Side-chain chemistry of a minibinder at an acetyltransferase surface

The target, a GCN5 family acetyltransferase from the Terrabacteria group, presents a site where prolines and aromatic rings lie close to acidic side chains. A binder must cover the nonpolar surface while leaving the carboxylates in contact with water or suitable partners.

Target sequence: MWQFRPETPADITPISQVITAAFSQPEEALLVEKIRQSENFIPELSIVAVENQVILGHILFSRIFLDTDQTTLSVLALAPLAVTPKKQRQGIGSQLVEIGLSKCRELNHTIVLVLGNPGFYHRFGFQTASKFNLQPSLPFPDEPFMVIELVDDALKSVNGIVRYPGYFGEV

Starting minibinder, 77 residues: EEEEEEEEEEEELEEEYKEIFEEIWEEIKERGQKLDYTTLVFKFLRKYKERGLKIDKKLFNEAFEEFRKYLKDSDNI

Folding the sequences together gives this model.
Amino acid sequence: MWQFRPETPADITPISQVITAAFSQPEEALLVEKIRQSENFIPELSIVAVENQVILGHILFSRIFLDTDQTTLSVLALAPLAVTPKKQRQGIGSQLVEIGLSKCRELNHTIVLVLGNPGFYHRFGFQTASKFNLQPSLPFPDEPFMVIELVDDALKSVNGIVRYPGYFGEV
Amino acid sequence: EEEEEEEEEEEELEEEYKEIFEEIWEEIKERGQKLDYTTLVFKFLRKYKERGLKIDKKLFNEAFEEFRKYLKDSDNI
């Protein structure tokens, strides 16, 4: 039985290990550490999947910004999503996304951006961000760059540059 | 003259992007790594900075889409 909860200090190293194993490189785990040290970290939105006291997966939502012609909005980036290789393709990643998005709604967040596989994220309601005239500040490919409205019409009449904090480009 | 120089810079930049994707693919194959979009983008960002290249979103997307056709069967999470 999988349990889902916010991270604790004791989880930091296990989370780093799961992320590094899932991506076969250190950059995504380093990004999480930089996010934790920033003003954009939201502890309740760093969520782990646990079974028998073992961390099996992790998802993080953090603050990024949407610069429009008129103002700057605070929005969320989903990055990263990782499941330990031995437990992949068993539904853990899907539950992390569903529970994570539910928590985002509870905390009154309305817009979430993700860079990922469209075949996976579409089923949760993510759509290509360029359809909403949103462009990323980093050189992200168009098709994998997606957005979800957590509240109906959150992006109505909204467009602009999705600006990622500098530490996203440092890794 | 100015227009011709700009076209040459775009062709050079597009070739640089294509070379980076090919390098990434060779590295991933050598290490037996599983490829996903996040891995590809992070590896690209590192190599692009090492080369001191400009950001051109249009040229990047064109190079990425050409490379993505290559990877169609390996995109499982």

Every complex described here is a model, and every binding outcome is predicted from such models, not measured. Each step makes one or more swaps in the template, the best design so far, and is compared with it.

1. N61Q is computed to be favorable and gives the new template. In the binder's third helix, Asn61 hydrogen-bonds to both the backbone and the side chain of target Asp142. Glutamine, one methylene longer, stays against that residue but keeps only the backbone bond. A few contacts elsewhere also lapse, so the contacts do not explain the gain.

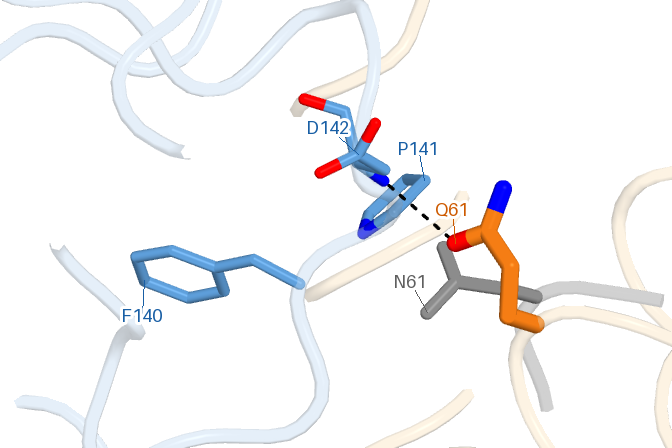
N61Q beside target Phe140, Pro141 and Asp142, with the old side chain gray, the new one orange and target residues blue. In every panel, a dashed line is a polar contact in that particular model; the description keeps to bonds found in a majority of the models.

2. T38H/T39H/R46K/F60S ranks far lower and is discarded. The threonines of the binder's second helix rest against target Phe23, Gln25 and Glu28, whereas the histidines only graze the surface. Lys46, like the arginine before it, makes little contact. Binder Phe60 covers target Pro139, Phe140 and Pro141; serine offers only a hydrogen bond to the Pro139 backbone, and the binder shifts. Lost nonpolar burial is a plausible cause, though no swap is isolated.

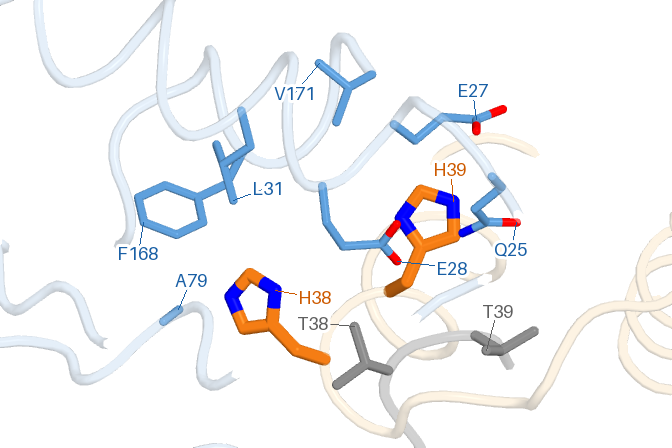
T38H and T39H near target Gln25, Glu27, Glu28 and Phe168.

3. Y37E/F44Q/F60Y/Q61H is strongly disfavored by the calculation. In the template, binder Tyr37 lies against target Asn117 and Pro144, Phe44 and Phe60 meet target Pro139, and Gln61 bonds to the target backbone. The variant cannot be placed reliably, so its contacts are unknown. Replacing two rings with polar groups, one an acid facing an already acidic region, may be responsible.

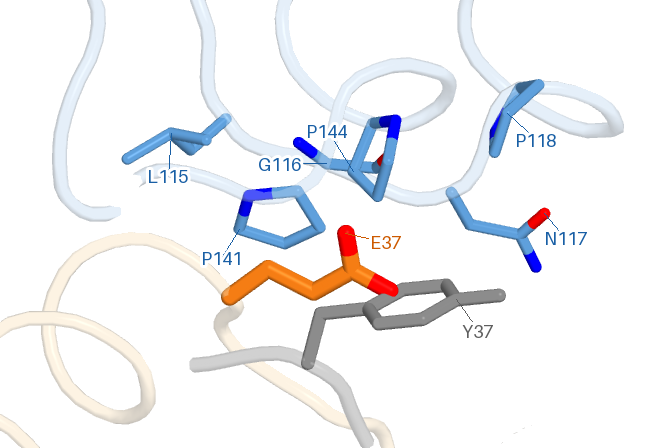
Y37E near target Leu115, Asn117, Pro141 and Pro144.

4. With F42K/I55M/K57W/F64N, computed binding goes down sharply. Binder Phe42 normally touches target Glu27, Glu28 and Val171, Ile55 touches Pro139, Lys57 bonds to the Pro136 backbone, and Phe64 covers Pro141. Again no trustworthy binding mode emerges. The variant gives up two interface phenylalanines and a backbone hydrogen-bond donor, any of which could matter.

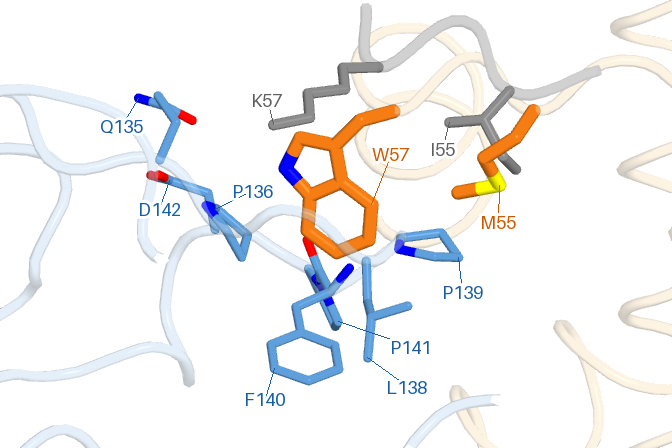
K57W and I55M laid onto the earlier design's pose, near target Gln135, Pro136, Pro139 and Asp142.

5. R46H leaves the ranking essentially unchanged, and the template stays. Arg46, in the binder's second helix, only brushes target Glu27, and histidine finds no lasting partner. So marginal a contact apparently costs little to lose.

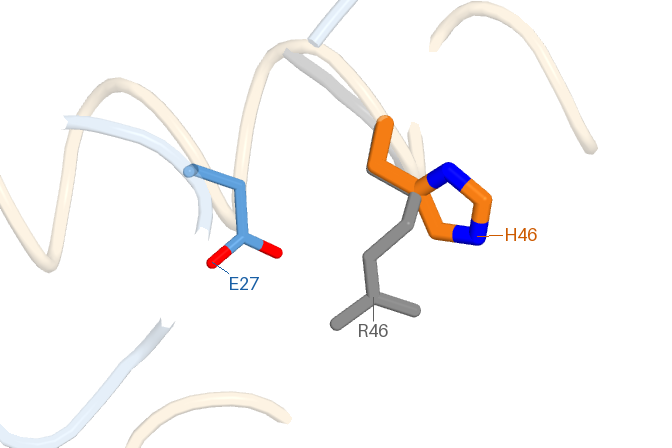
R46H near target Glu27.

6. I77L is computed to be neutral and is not retained. Neither isomer at the binder's C-terminus holds a contact with the target in this pose, so moving the branch point has little to act on.

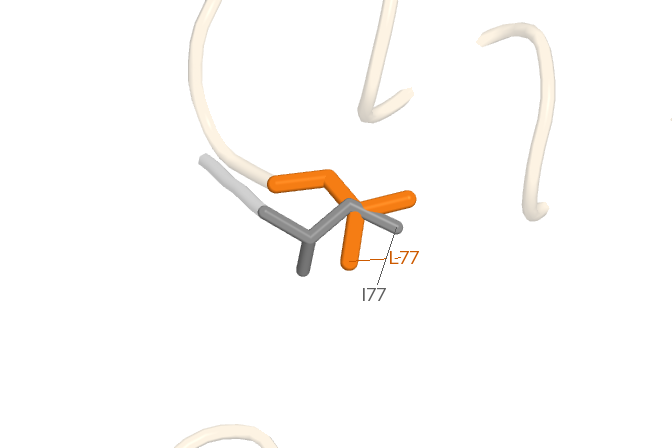
I77L, with no target residue close enough to be drawn.

7. Q33K/Y37F/D56N/F60L ranks lower than the template. Binder loop residue Gln33 bonds to the backbone of target Ser24, but lysine loses touch with the target. Phe37 keeps the tyrosine's contacts and adds target Leu115 and Gly116, while position 56 stays off the interface. Leu60 reaches only Pro139 of the three target residues that phenylalanine covers, and the pose shifts. The changes at 33 and 60 seem the likelier liabilities.

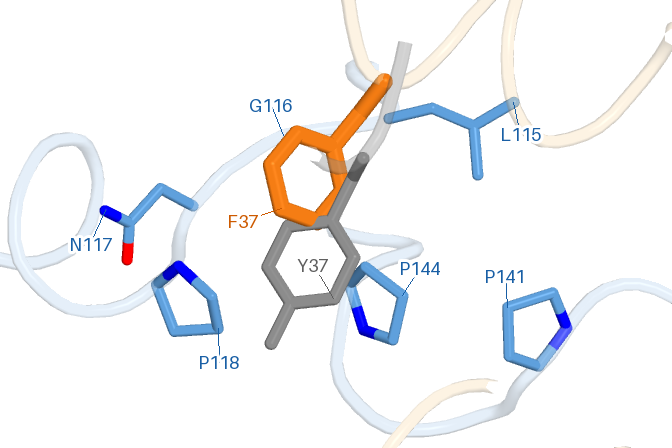
Y37F among target Leu115, Gly116, Asn117 and Pro144.

8. S74E makes no appreciable difference to computed binding, so the template stands. Neither serine nor glutamate in the binder's tail engages the target, and the added charge presumably stays in water.

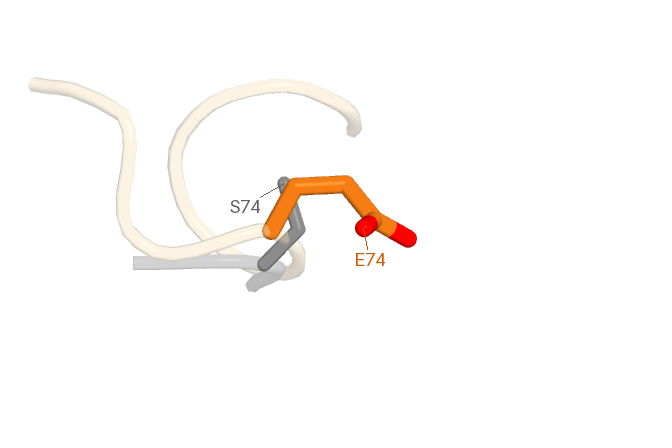
S74E, with no target residue near enough to be shown.

9. Q33S/T39I/F64W/S74E is favored by the calculation and becomes the template. Binder Ser33 keeps the bond to the target Ser24 backbone and adds one to Gln25. Ile39 lies along target Glu27 and Glu28, probably against their methylene groups, where threonine touched Gln25. The broader ring of Trp64 spans target Pro141 and Pro144, while Glu74 remains free. The binder also repositions: its Arg31 forms a salt bridge with target Glu27, and its Lys34 pairs backbone to backbone with target Phe23. Since S74E alone is neutral, the gain probably comes from the other swaps, which cannot be separated.

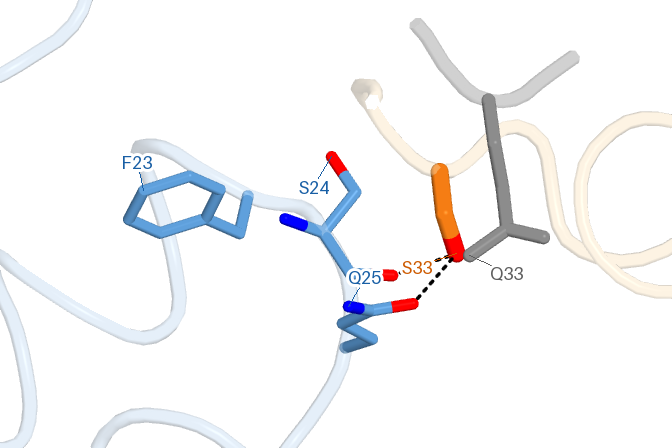
Q33S beside target Phe23, Ser24 and Gln25.

10. N76E ranks about level with the template and is set aside. In the binder's tail, Asn76 bonds to the backbone of target Ala22 and, through its own backbone, to target Gln88. Glutamate merely skims target Arg89. Losing these bonds at no evident cost suggests that they contribute little.

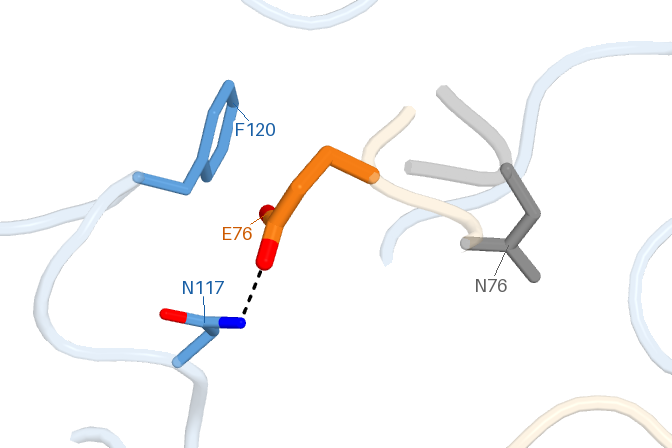
N76E near target Asn117 and Phe120, with the old binder laid onto the new pose.

11. R31S/T38W/W64L/I77D is computed to be highly unfavorable. Binder Ser31 forfeits the salt bridge to target Glu27, and Leu64 keeps target Pro141 but loses Pro144. Ile77, which in this template sits against target Leu81 and Phe120, becomes an aspartate that leaves that nonpolar patch. Trp38 reaches well beyond threonine's lone partner, target Phe168, to residues including Leu115, Phe140 and Tyr164, and the pose shifts. Whether that bulk helps or crowds the site is unresolved, but its extra contacts do not rescue the design.

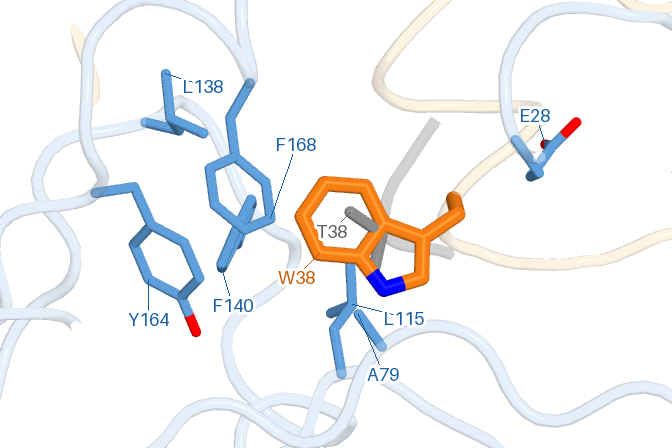
T38W among target Leu115, Leu138, Phe140, Tyr164 and Phe168.

12. Computed binding goes down with R31L/S33Q/V41L/I77T. Binder Leu31 cannot pair with target Glu27, and Gln33 touches target Ser24 without either of serine's hydrogen bonds. The backbone link between binder Lys34 and target Phe23 also disappears. Leu41 preserves valine's contacts and adds target Pro144, while Thr77 remains against target Leu81 and Phe120. The weakened polar network thus looks the more probable cause.

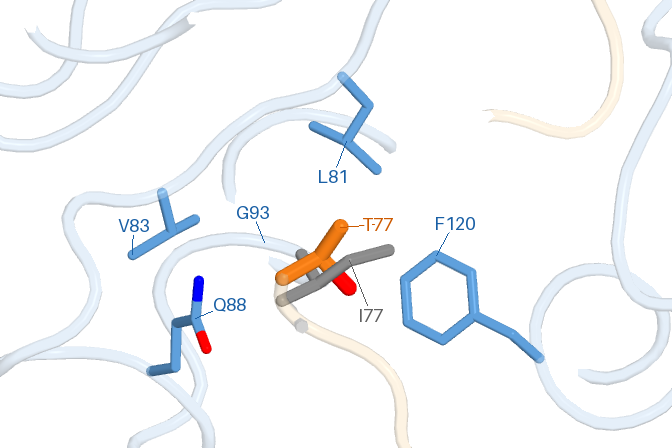
I77T near target Leu81, Gly93 and Phe120.

13. D36S/I39V/Q61N/I77L produces no clear change in rank and is not carried forward. Binder Asp36 sits close to the like-charged target Glu28, and serine replaces that repulsion with hydrogen bonds. Val39 and Leu77 keep the nonpolar contacts of the isoleucines, and Asn61 regains the bond to the side chain of target Asp142. Binder Ser33, however, loses its bond to target Ser24. Gains and losses may cancel, particularly as the swap from step 1 is reversed.

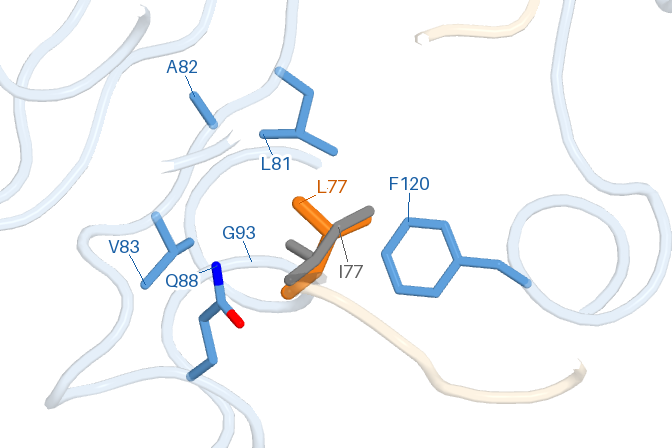
I77L near target Leu81, Ala82, Gly93 and Phe120.

14. The calculation is indifferent to V41T/D56N/Q61N/N76E, and the template is kept. In the binder's second helix, threonine mimics valine's branched shape and touches the same target residues, Leu115, Phe140 and Pro141. Asn56 stays off the interface, Asn61 bonds only to the side chain of target Asp142, and Glu76 again makes only glancing contact. Preserved shape may explain why a hydroxyl is tolerated at 41.

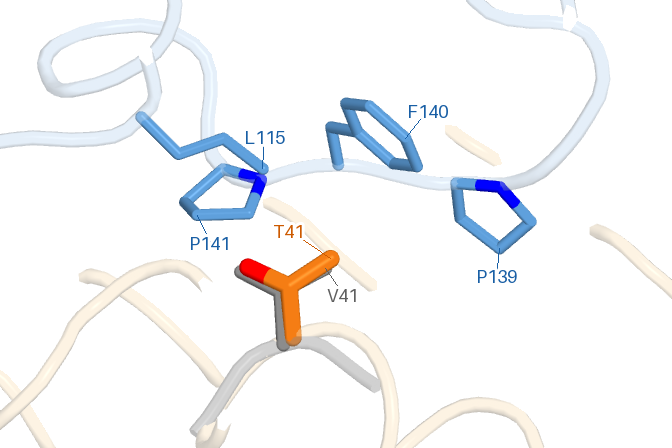
V41T against target Leu115, Phe140 and Pro141.

15. D36E is disfavored by the calculation. The longer acid in the binder's loop stays against target Phe23 and Glu28 and also reaches Pro80. Nearby, though, binder Arg31 trades its salt bridge with target Glu27 for a hydrogen bond to Gln25, and binder Ser33 loses both hydrogen bonds. The extra methylene appears to unsettle neighboring interactions worth more than the contact it adds.

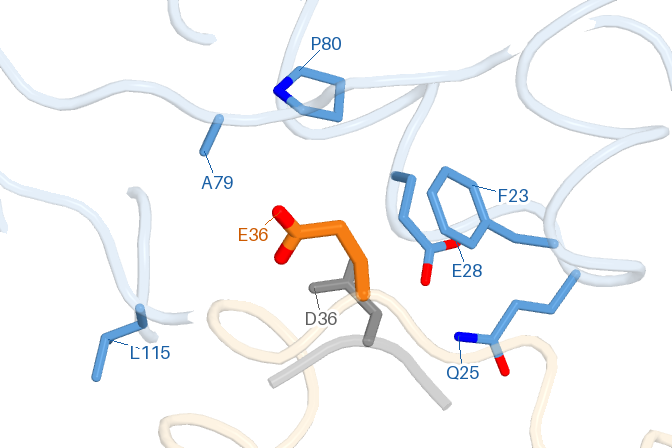
D36E near target Phe23, Gln25, Glu28 and Pro80.

The best design overall is the template from step 9, carrying Q33S/T39I/N61Q/F64W/S74E. It ranks far higher than the start in computed binding, and its interface is predicted with confidence.

Final sequence: EEEEEEEEEEEELEEEYKEIFEEIWEEIKERGSKLDYTILVFKFLRKYKERGLKIDKKLFQEAWEEFRKYLKDEDNI

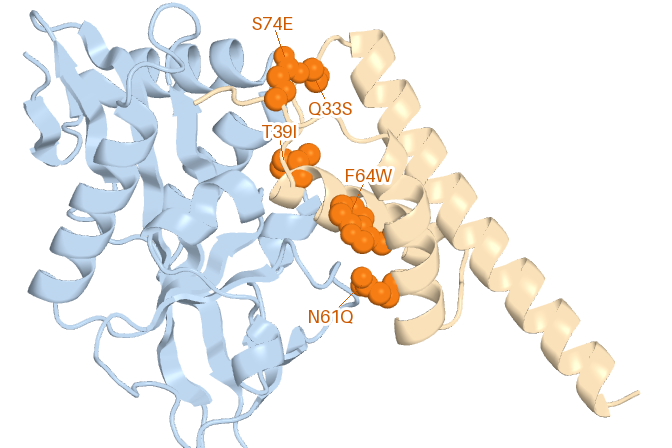
The whole final complex, with the target pale blue, the binder pale orange and side chains that differ from the start as orange spheres.

The predictions favor a binder that covers the target's Pro139 to Pro144 loop and neighboring nonpolar surface with aromatic residues: Tyr37, Phe42, Phe60 and Trp64. Compact branched side chains suit binder positions 39 and 41, and glutamine is preferred at 61, where it bonds to the backbone of target Asp142. Along target Phe23 to Glu28, the models favor a polar network, with binder Arg31 pairing with Glu27, a small hydrogen-bonding residue at 33 and a short side chain at 36. In the final pose, an aliphatic residue at binder position 77 suits target Leu81 and Phe120, while positions 46, 56, 74 and 76 appear tolerant of the swaps tried.

The predictions argue against lengthening Asp36 to glutamate. They also disfavor designs that shrink the interface rings or replace them with polar groups, remove the charge at 31, or put bulky rings at 38, although this evidence comes only from combined swaps.